The starting design is an 80-residue minibinder that lays two helices across a mostly loop-built surface of its target, a MIP18 family-like domain-containing protein from Lactobacillaceae.

Target: MATDEQKEKILTALENVIDPELGIDIVNLGLVYDVDLDEDGLATVNMTLTTMGCPLTDYLSDQINTALKVLPEVDDVDIELVWYPQWTPEMMSRYARISLGIG

Starting design: SRAAVREYEREMRALQREQRRDYQAIMAAYFRRLRAGGRGDVRAHFRRYARELEVANRPFNRRFEAIEREFERKLREEQQ

Predicted structure:
């Protein structure tokens, strides 16, 4: 089980993963539901997408792997793509909403 | 009880399926606008998509809350 400090490091690293069409990182878009890191160095990212069947899935997977493997604690990454709870725009941070002009 | 939990889970999953169907319809409209309006307007199309989801989700949020309240009520009665 990851400590709060380890979870914060993972979330901060994921802020480098940018949705190329929206120009906002996946954390501020509210796409990351949970993160964990086990004692074997496996980081798990529980996340969703703003649209189902997104053609960017492979791109985002590569970016997430790259971003997290910079961390010395992380050896491997497992991405758990989930569809519940349903992503809603209210999940975006205030920064993301202002940046996109949603309010 | 286990019966109350199973009823709760069934109701929640059924409502999730309804929400997903509405989400898919709104998402399909979003993709249609992208094809017709061009990729240069992606942020504008996304803003409309987000607004449509917010409107659609308001009644779903109330229904989710109602299911939660009923489940909590049943648990309190079982504590008697």
């Amino acid at each position: 089980m990851a400590t709060d400090e380890q979870k914060e490091k993972i979330l901060t690293a994921l802020e480098n993963v940018i949705d190329p069409e929206l120009g906002i990182d996946i954390v501020n878009l509210g796409l990351v539901y949970d993160v964990d890191l086990d004692e074997d160095g496996l980081a798990t990212v529980n996340m969703t997408l703003t649209t189902m069947g997104c053609p960017l899935t492979d791109y985002l997977s590569d970016q997430i792997n790259t971003a997290l493997k910079v961390l010395p604690e992380v050896d491997d990454v497992d991405i758990e793509l989930v569809w519940y709870p349903q992503w809603t725009p209210e999940m975006m941070s205030r920064y993301a909403r202002i940046s996109l002009g949603i309010g | 009880s286990r019966a109350a939990v199973r009823e709760y889970e069934r109701e929640m999953r059924a409502l999730q399926r309804e929400q997903r169907r509405d989400y898919q319809a709104i998402m399909a409209a979003y993709f249609r606008r992208l094809r017709a309006g061009g990729r240069g307007d992606v942020r504008a199309h996304f803003r409309r998509y987000a607004r449509e989801l917010e409107v659609a989700n308001r009644p779903f949020n109330r229904r989710f809350e109602a299911i939660e309240r009923e489940f909590e009520r049943k648990l309190r009665e079982e504590q008697q």

On binder helix 1, Tyr23 rests against target Gln86 and Trp87, while Met27, Tyr30 and Phe31 gather around target Thr51. Helix 2 sets Phe46 into a largely hydrophobic patch and continues over target Pro89.

All structures and binding effects here come from computation, not from experiment. Each variant carries substitutions in the binder and is compared with the parent, the best design so far.

Problem: What follows from p.Arg20Gln in helix 1 with p.Arg39Ile in the loop?

Solution: The variant is far less likely to bind, by the model. Arg20 has no lasting contact in the parent, and Arg39 only grazes target Glu21. The variant cannot be placed reliably, and these sparse contacts do not explain the loss.

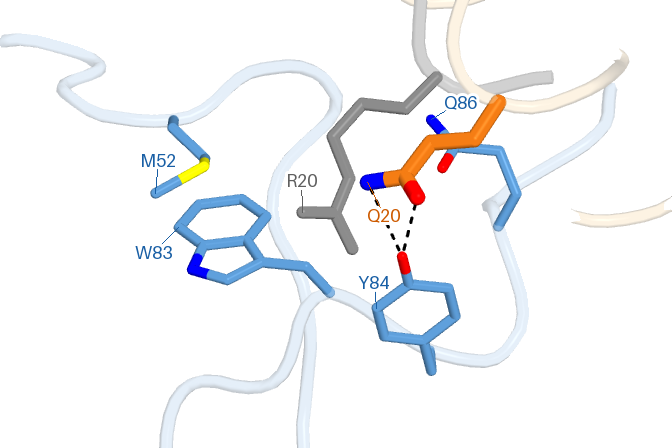
The p.Arg20Gln site, with the old side chain gray, the new one orange, and target Met52, Trp83, Tyr84 and Gln86 blue. Only one of the repeated predictions is pictured each time, with dashes for its possible hydrogen bonds; a bond that most other predictions lack is treated as absent in the text.

Problem: How do p.Gln19Asn and p.Tyr23Leu affect helix 1?

Solution: The calculation strongly disfavors them and leaves the binding geometry uncertain. Gln19 has no steady partner, so losing the aromatic ring against target Gln86 and Trp87 is a plausible, though unisolated, cause.

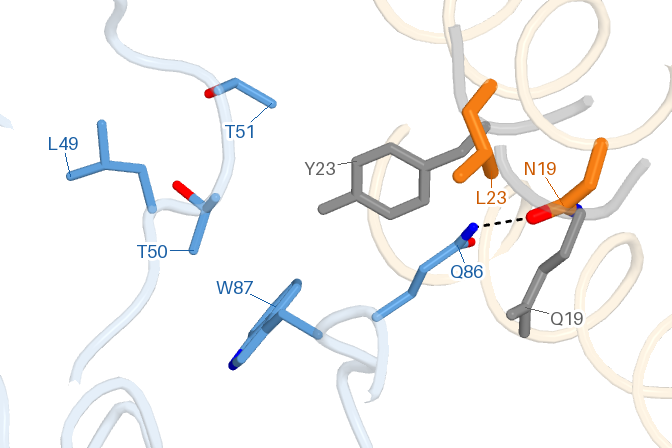
The p.Tyr23Leu and p.Gln19Asn sites with target Thr51, Gln86 and Trp87.

Problem: What does p.Phe46Ile do in helix 2?

Solution: It is predicted to destabilize the complex greatly. Phe46 touches target Leu22, Thr50, Trp87, Met92, Leu100 and Ile102. No dependable arrangement emerges for isoleucine, which is hydrophobic too but probably too small and differently shaped to span this patch.

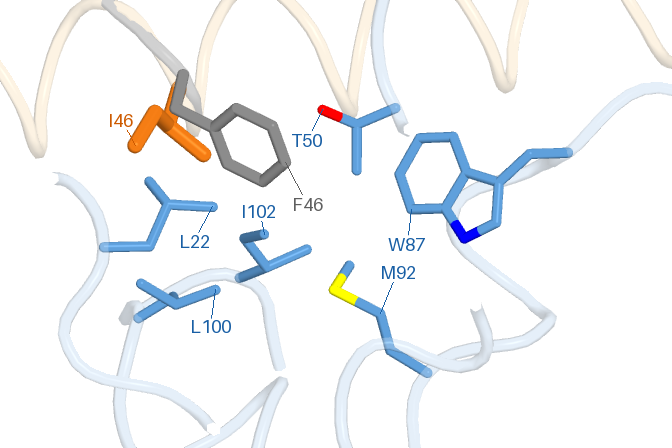
The p.Phe46Ile variant overlaid on the parent's pose, with target Leu22, Trp87, Met92 and Ile102.

Problem: How does p.Tyr23Phe fare alongside p.Leu53Gln in helix 2?

Solution: Modelled binding becomes much less likely, with no clear placement. One substitution removes a hydroxyl from the ring beside target Gln86 and Trp87; the other puts a polar amide where leucine covers target Pro89. Their effects cannot be separated here.

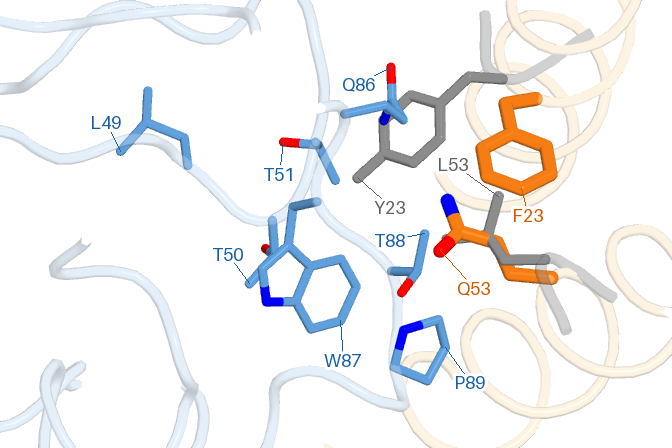
The p.Tyr23Phe and p.Leu53Gln sites with target Gln86, Trp87 and Pro89.

Problem: What about the neighboring pair p.Leu53Tyr and p.Glu54Pro?

Solution: The pair is heavily disfavored by the calculation. Both parent residues lean on target Pro89, and Glu54 forms a salt bridge with target Arg97. The new contacts are unresolved, but proline removes that charge and may distort the helix.

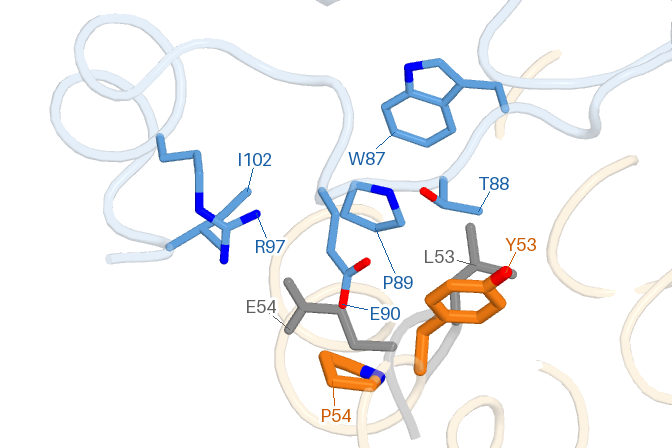
The p.Leu53Tyr and p.Glu54Pro variant overlaid on the parent's pose, with target Pro89 and Arg97.

Problem: What happens with an alanine in each helix, p.Gln16Ala and p.Glu54Ala?

Solution: The model rates binding less likely and gives no trustworthy geometry. Gln16 has no persistent contact, so the cost may lie in losing the charge pair between Glu54 and target Arg97.

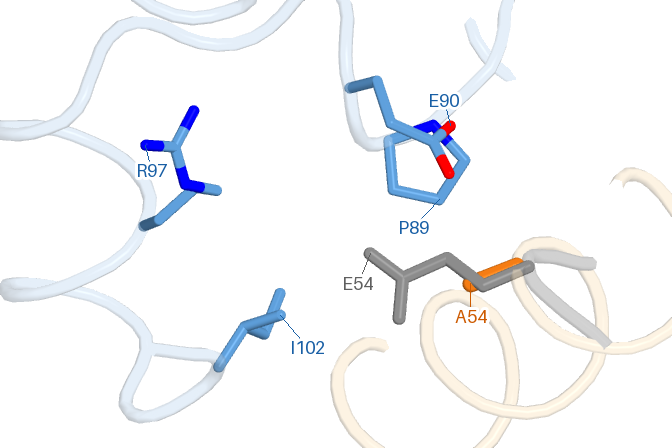
The p.Glu54Ala site with target Pro89, Glu90 and Arg97.

Problem: How does p.Arg20Gln combine with p.Leu53Met?

Solution: A large destabilization is predicted, and the binder's position is uncertain. Flexible methionine may cover target Pro89 less snugly than leucine, but p.Arg20Gln also appears in an earlier disfavored variant, so either could be responsible.

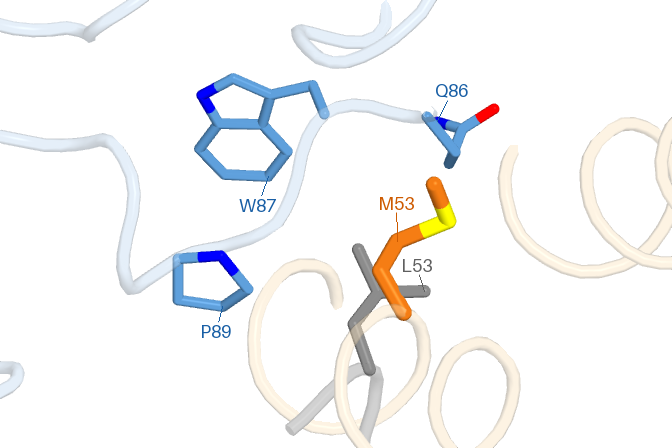
The p.Leu53Met site with target Gln86, Trp87 and Pro89.

Problem: What comes of p.Val42Pro and p.Leu53Trp, both in helix 2?

Solution: The calculation weighs heavily against them. In the parent, Val42 just brushes target Glu21 and Leu22. Proline might disturb the helix and tryptophan might crowd target Pro89, though no reliable structure confirms either.

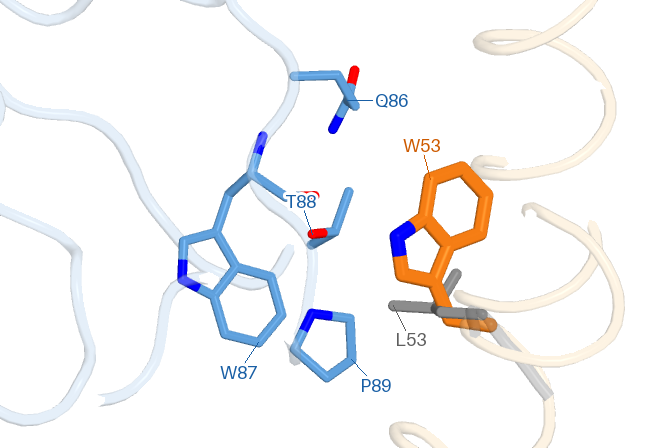
The p.Leu53Trp site with target Trp87, Thr88 and Pro89.

Problem: What is the effect of p.Tyr30Glu in helix 1 with p.Arg47Ile in helix 2?

Solution: They are predicted to destabilize the complex. Tyr30 lies against target Thr51, while Arg47 stretches along target Leu100, Gly101 and Ile102 and hydrogen-bonds to that leucine's backbone. The variant's contacts are unclear, but glutamate lacks the ring and isoleucine's side chain cannot donate the bond.

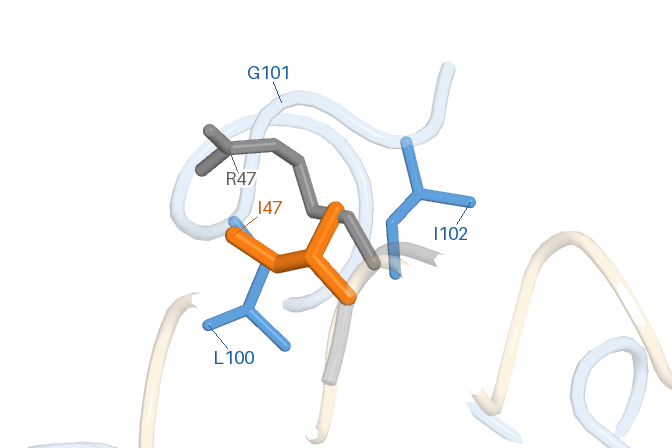
The p.Arg47Ile site with target Leu100, Gly101 and Ile102.

Problem: How does helix 2 respond to p.Phe46Trp and p.Tyr49Arg?

Solution: By the model, binding is far less likely, and no convincing fit appears. Tryptophan may overfill the hydrophobic patch around Phe46. Arginine may fail to reproduce Tyr49's packing against target Thr51 and its hydrogen bond to the backbone of target Thr50.

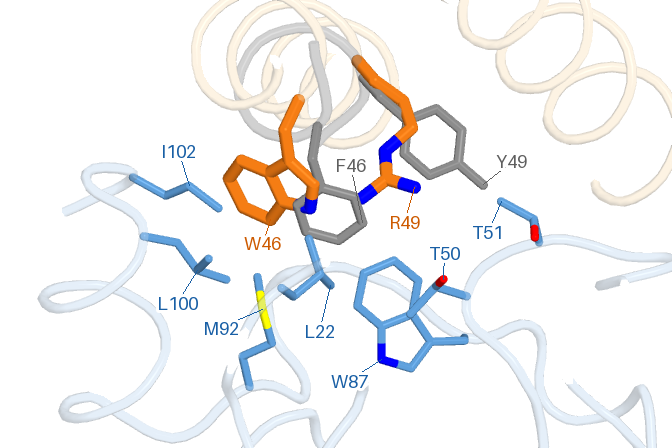
The p.Phe46Trp and p.Tyr49Arg variant overlaid on the parent's pose, with target Leu22, Thr50, Thr51 and Trp87.

Problem: What does p.Leu53Tyr do alone?

Solution: It is strongly disfavored by the calculation, even without the earlier proline. Its placement is unsettled, but the result suggests that target Pro89 suits compact leucine better than a long, polar-tipped ring.

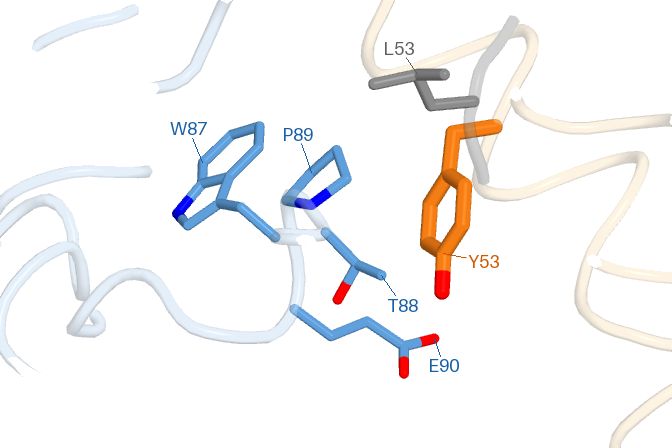
The p.Leu53Tyr site with target Trp87, Pro89 and Glu90.

Problem: How do the aromatic substitutions p.Arg47Trp and p.Glu54Tyr fare?

Solution: The complex is predicted to be much less stable, with no well-defined arrangement. The rings probably cannot make up for Arg47's backbone bond to target Leu100 and Glu54's salt bridge to target Arg97.

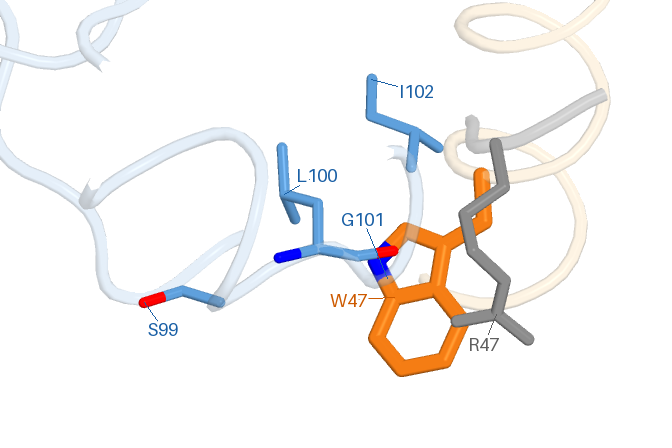
The p.Arg47Trp site with target Leu100, Gly101 and Ile102.

Problem: What results from p.Tyr30Phe with p.Tyr49Arg?

Solution: This variant is much less likely to bind, according to the model. Both tyrosines touch target Thr51, and their replacements cannot be located with confidence. Since phenylalanine keeps the ring, the recurring p.Tyr49Arg is the likelier cause, though it is not isolated.

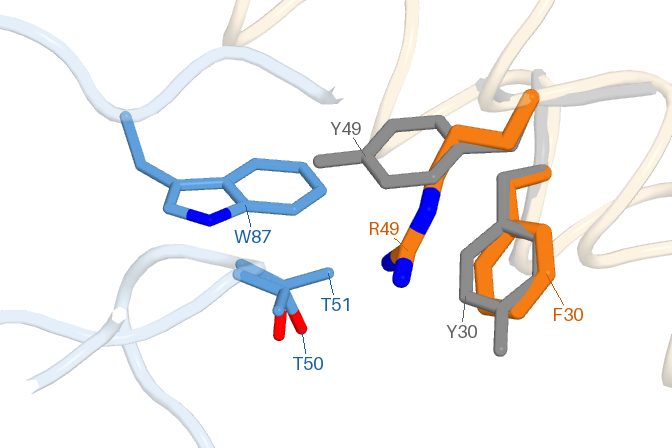
The p.Tyr49Arg and p.Tyr30Phe variant overlaid on the parent's pose, with target Thr50, Thr51 and Trp87.

Problem: What follows from p.Met27Glu in helix 1 with p.Asn61Arg in helix 2?

Solution: The pair is favored by the calculation, and this variant becomes the parent. Glu27 keeps methionine's packing against target Thr51 and Met52 and adds hydrogen bonds to the backbone of target Met52 and Gly53; exposed loop NH groups are natural partners for a carboxylate. Where Asn61 hardly reaches target Glu90, the longer, positive Arg61 forms a salt bridge. Binder Phe31 also gains contact with target Gly53. Either substitution, or both, may supply the benefit.

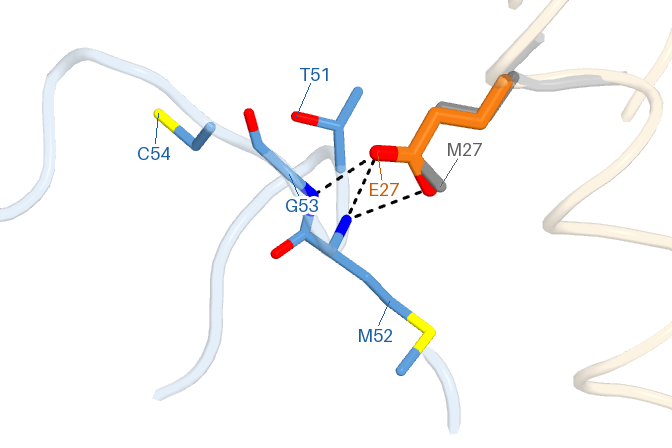
The p.Met27Glu site with target Thr51, Met52, Gly53 and Cys54.

Problem: What does p.Tyr23Phe do in this parent?

Solution: It is predicted to stabilize the complex and is carried forward. Tyr23 here touches target Gln86, whereas Phe23 also meets target Thr88, perhaps because the ring settles more easily without its hydroxyl. This points to p.Leu53Gln as the trouble in the earlier pairing, although the parent differs.

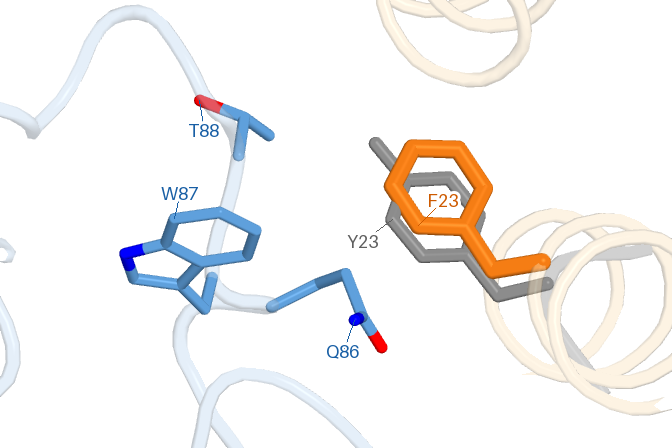
The p.Tyr23Phe site with target Gln86, Trp87 and Thr88.

Problem: How does p.Glu27Asn compare?

Solution: The calculation disfavors it sharply. Shorter and neutral, Asn27 gives up glutamate's packing and backbone bonds and only skims target Gln86. Binder Phe31 picks up target Met52, but binder Arg20 and Gln24 lose it, and Tyr49 loses its bond to target Thr50. Glutamate therefore seems to hold this whole target loop against the binder.

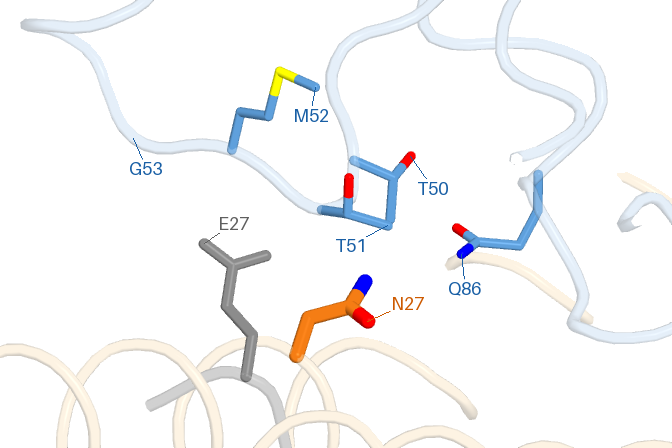
The p.Glu27Asn site with target Thr51, Met52, Gly53 and Gln86.

Problem: What is the effect of p.Phe23Arg?

Solution: Binding becomes far less likely in the model. Arginine trades the ring's packing for contact with target Met52 and hydrogen bonds to target Gln86 and the backbone of target Trp87. Meanwhile, Glu27 loses its bond to target Gly53. The new polar contacts apparently do not repay these losses.

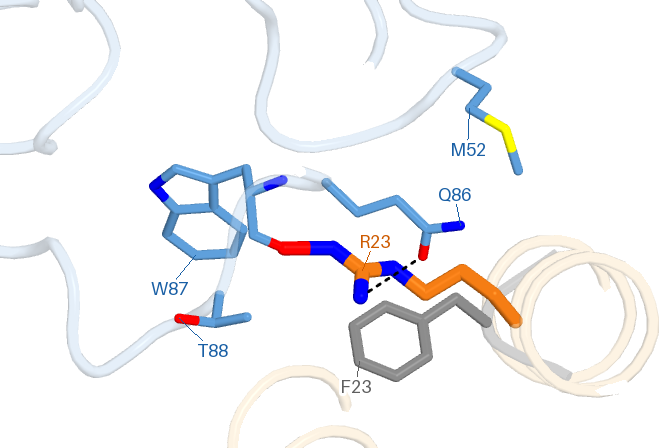
The p.Phe23Arg site with target Met52, Gln86, Trp87 and Thr88.

Problem: What happens with p.Arg47Ala and p.Leu53Ala?

Solution: They are predicted to destabilize the complex severely. Ala47 loses the backbone bond and scarcely reaches target Leu100, Gly101 and Ile102. Ala53 keeps target Pro89 but loses target Trp87, which binder Tyr49 now touches. On helix 1, Gln24 and Glu27 stop packing against target Met52, and Glu27's bond to target Gly53 disappears, suggesting that trimming one helix loosens the other.

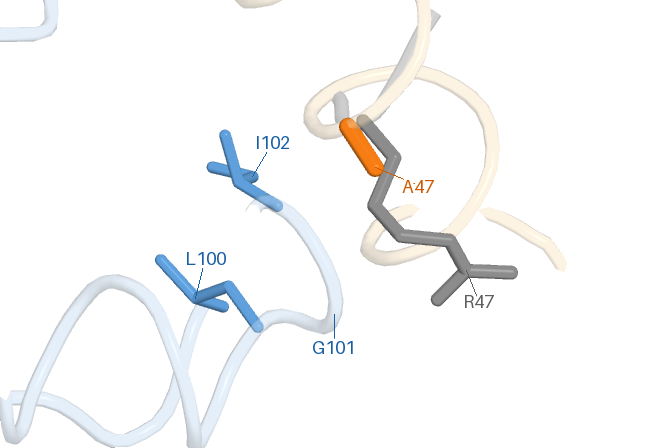
The p.Arg47Ala site with target Leu100, Gly101 and Ile102.

The best design overall carries p.Tyr23Phe, p.Met27Glu and p.Asn61Arg. By the model, it is far more likely to bind than the starting design, and its interface is predicted with confidence.

Final design: SRAAVREYEREMRALQREQRRDFQAIEAAYFRRLRAGGRGDVRAHFRRYARELEVANRPFRRRFEAIEREFERKLREEQQ

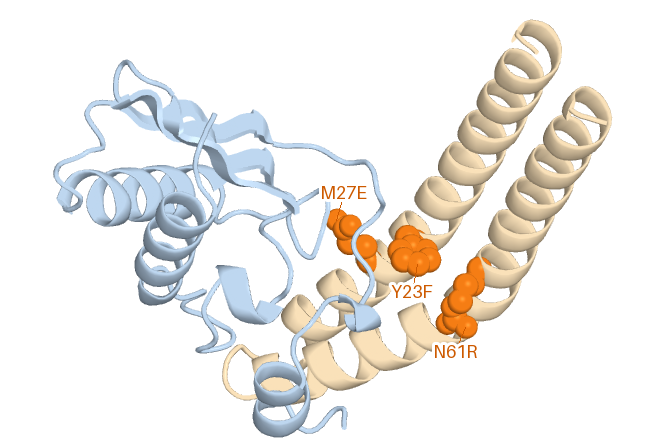
The final complex, with the target pale blue, the binder pale orange and the substituted side chains as orange spheres.

Against this target, the predictions favor a binder that pairs closely fitted nonpolar side chains with hydrogen bonds to exposed backbone. For packing, they favor Phe46 in the hydrophobic patch, Leu53 on target Trp87 and Pro89, and Phe23 against target Gln86 and Thr88. The backbone bonds come from side chains with reach: Glu27 to target Met52 and Gly53, Tyr49 to target Thr50, Arg47 to target Leu100, and the unvaried Arg43 to target Leu22 and Ser99. Binder Glu54 and Arg61 complement the charges of target Arg97 and Glu90.

Single substitutions argue against isoleucine at binder position 46, tyrosine at 53, asparagine at 27 and arginine at 23. Less directly, the predictions for paired substitutions discourage prolines in helix 2, other replacements for Leu53, and giving up Arg47, Tyr49 or Glu54.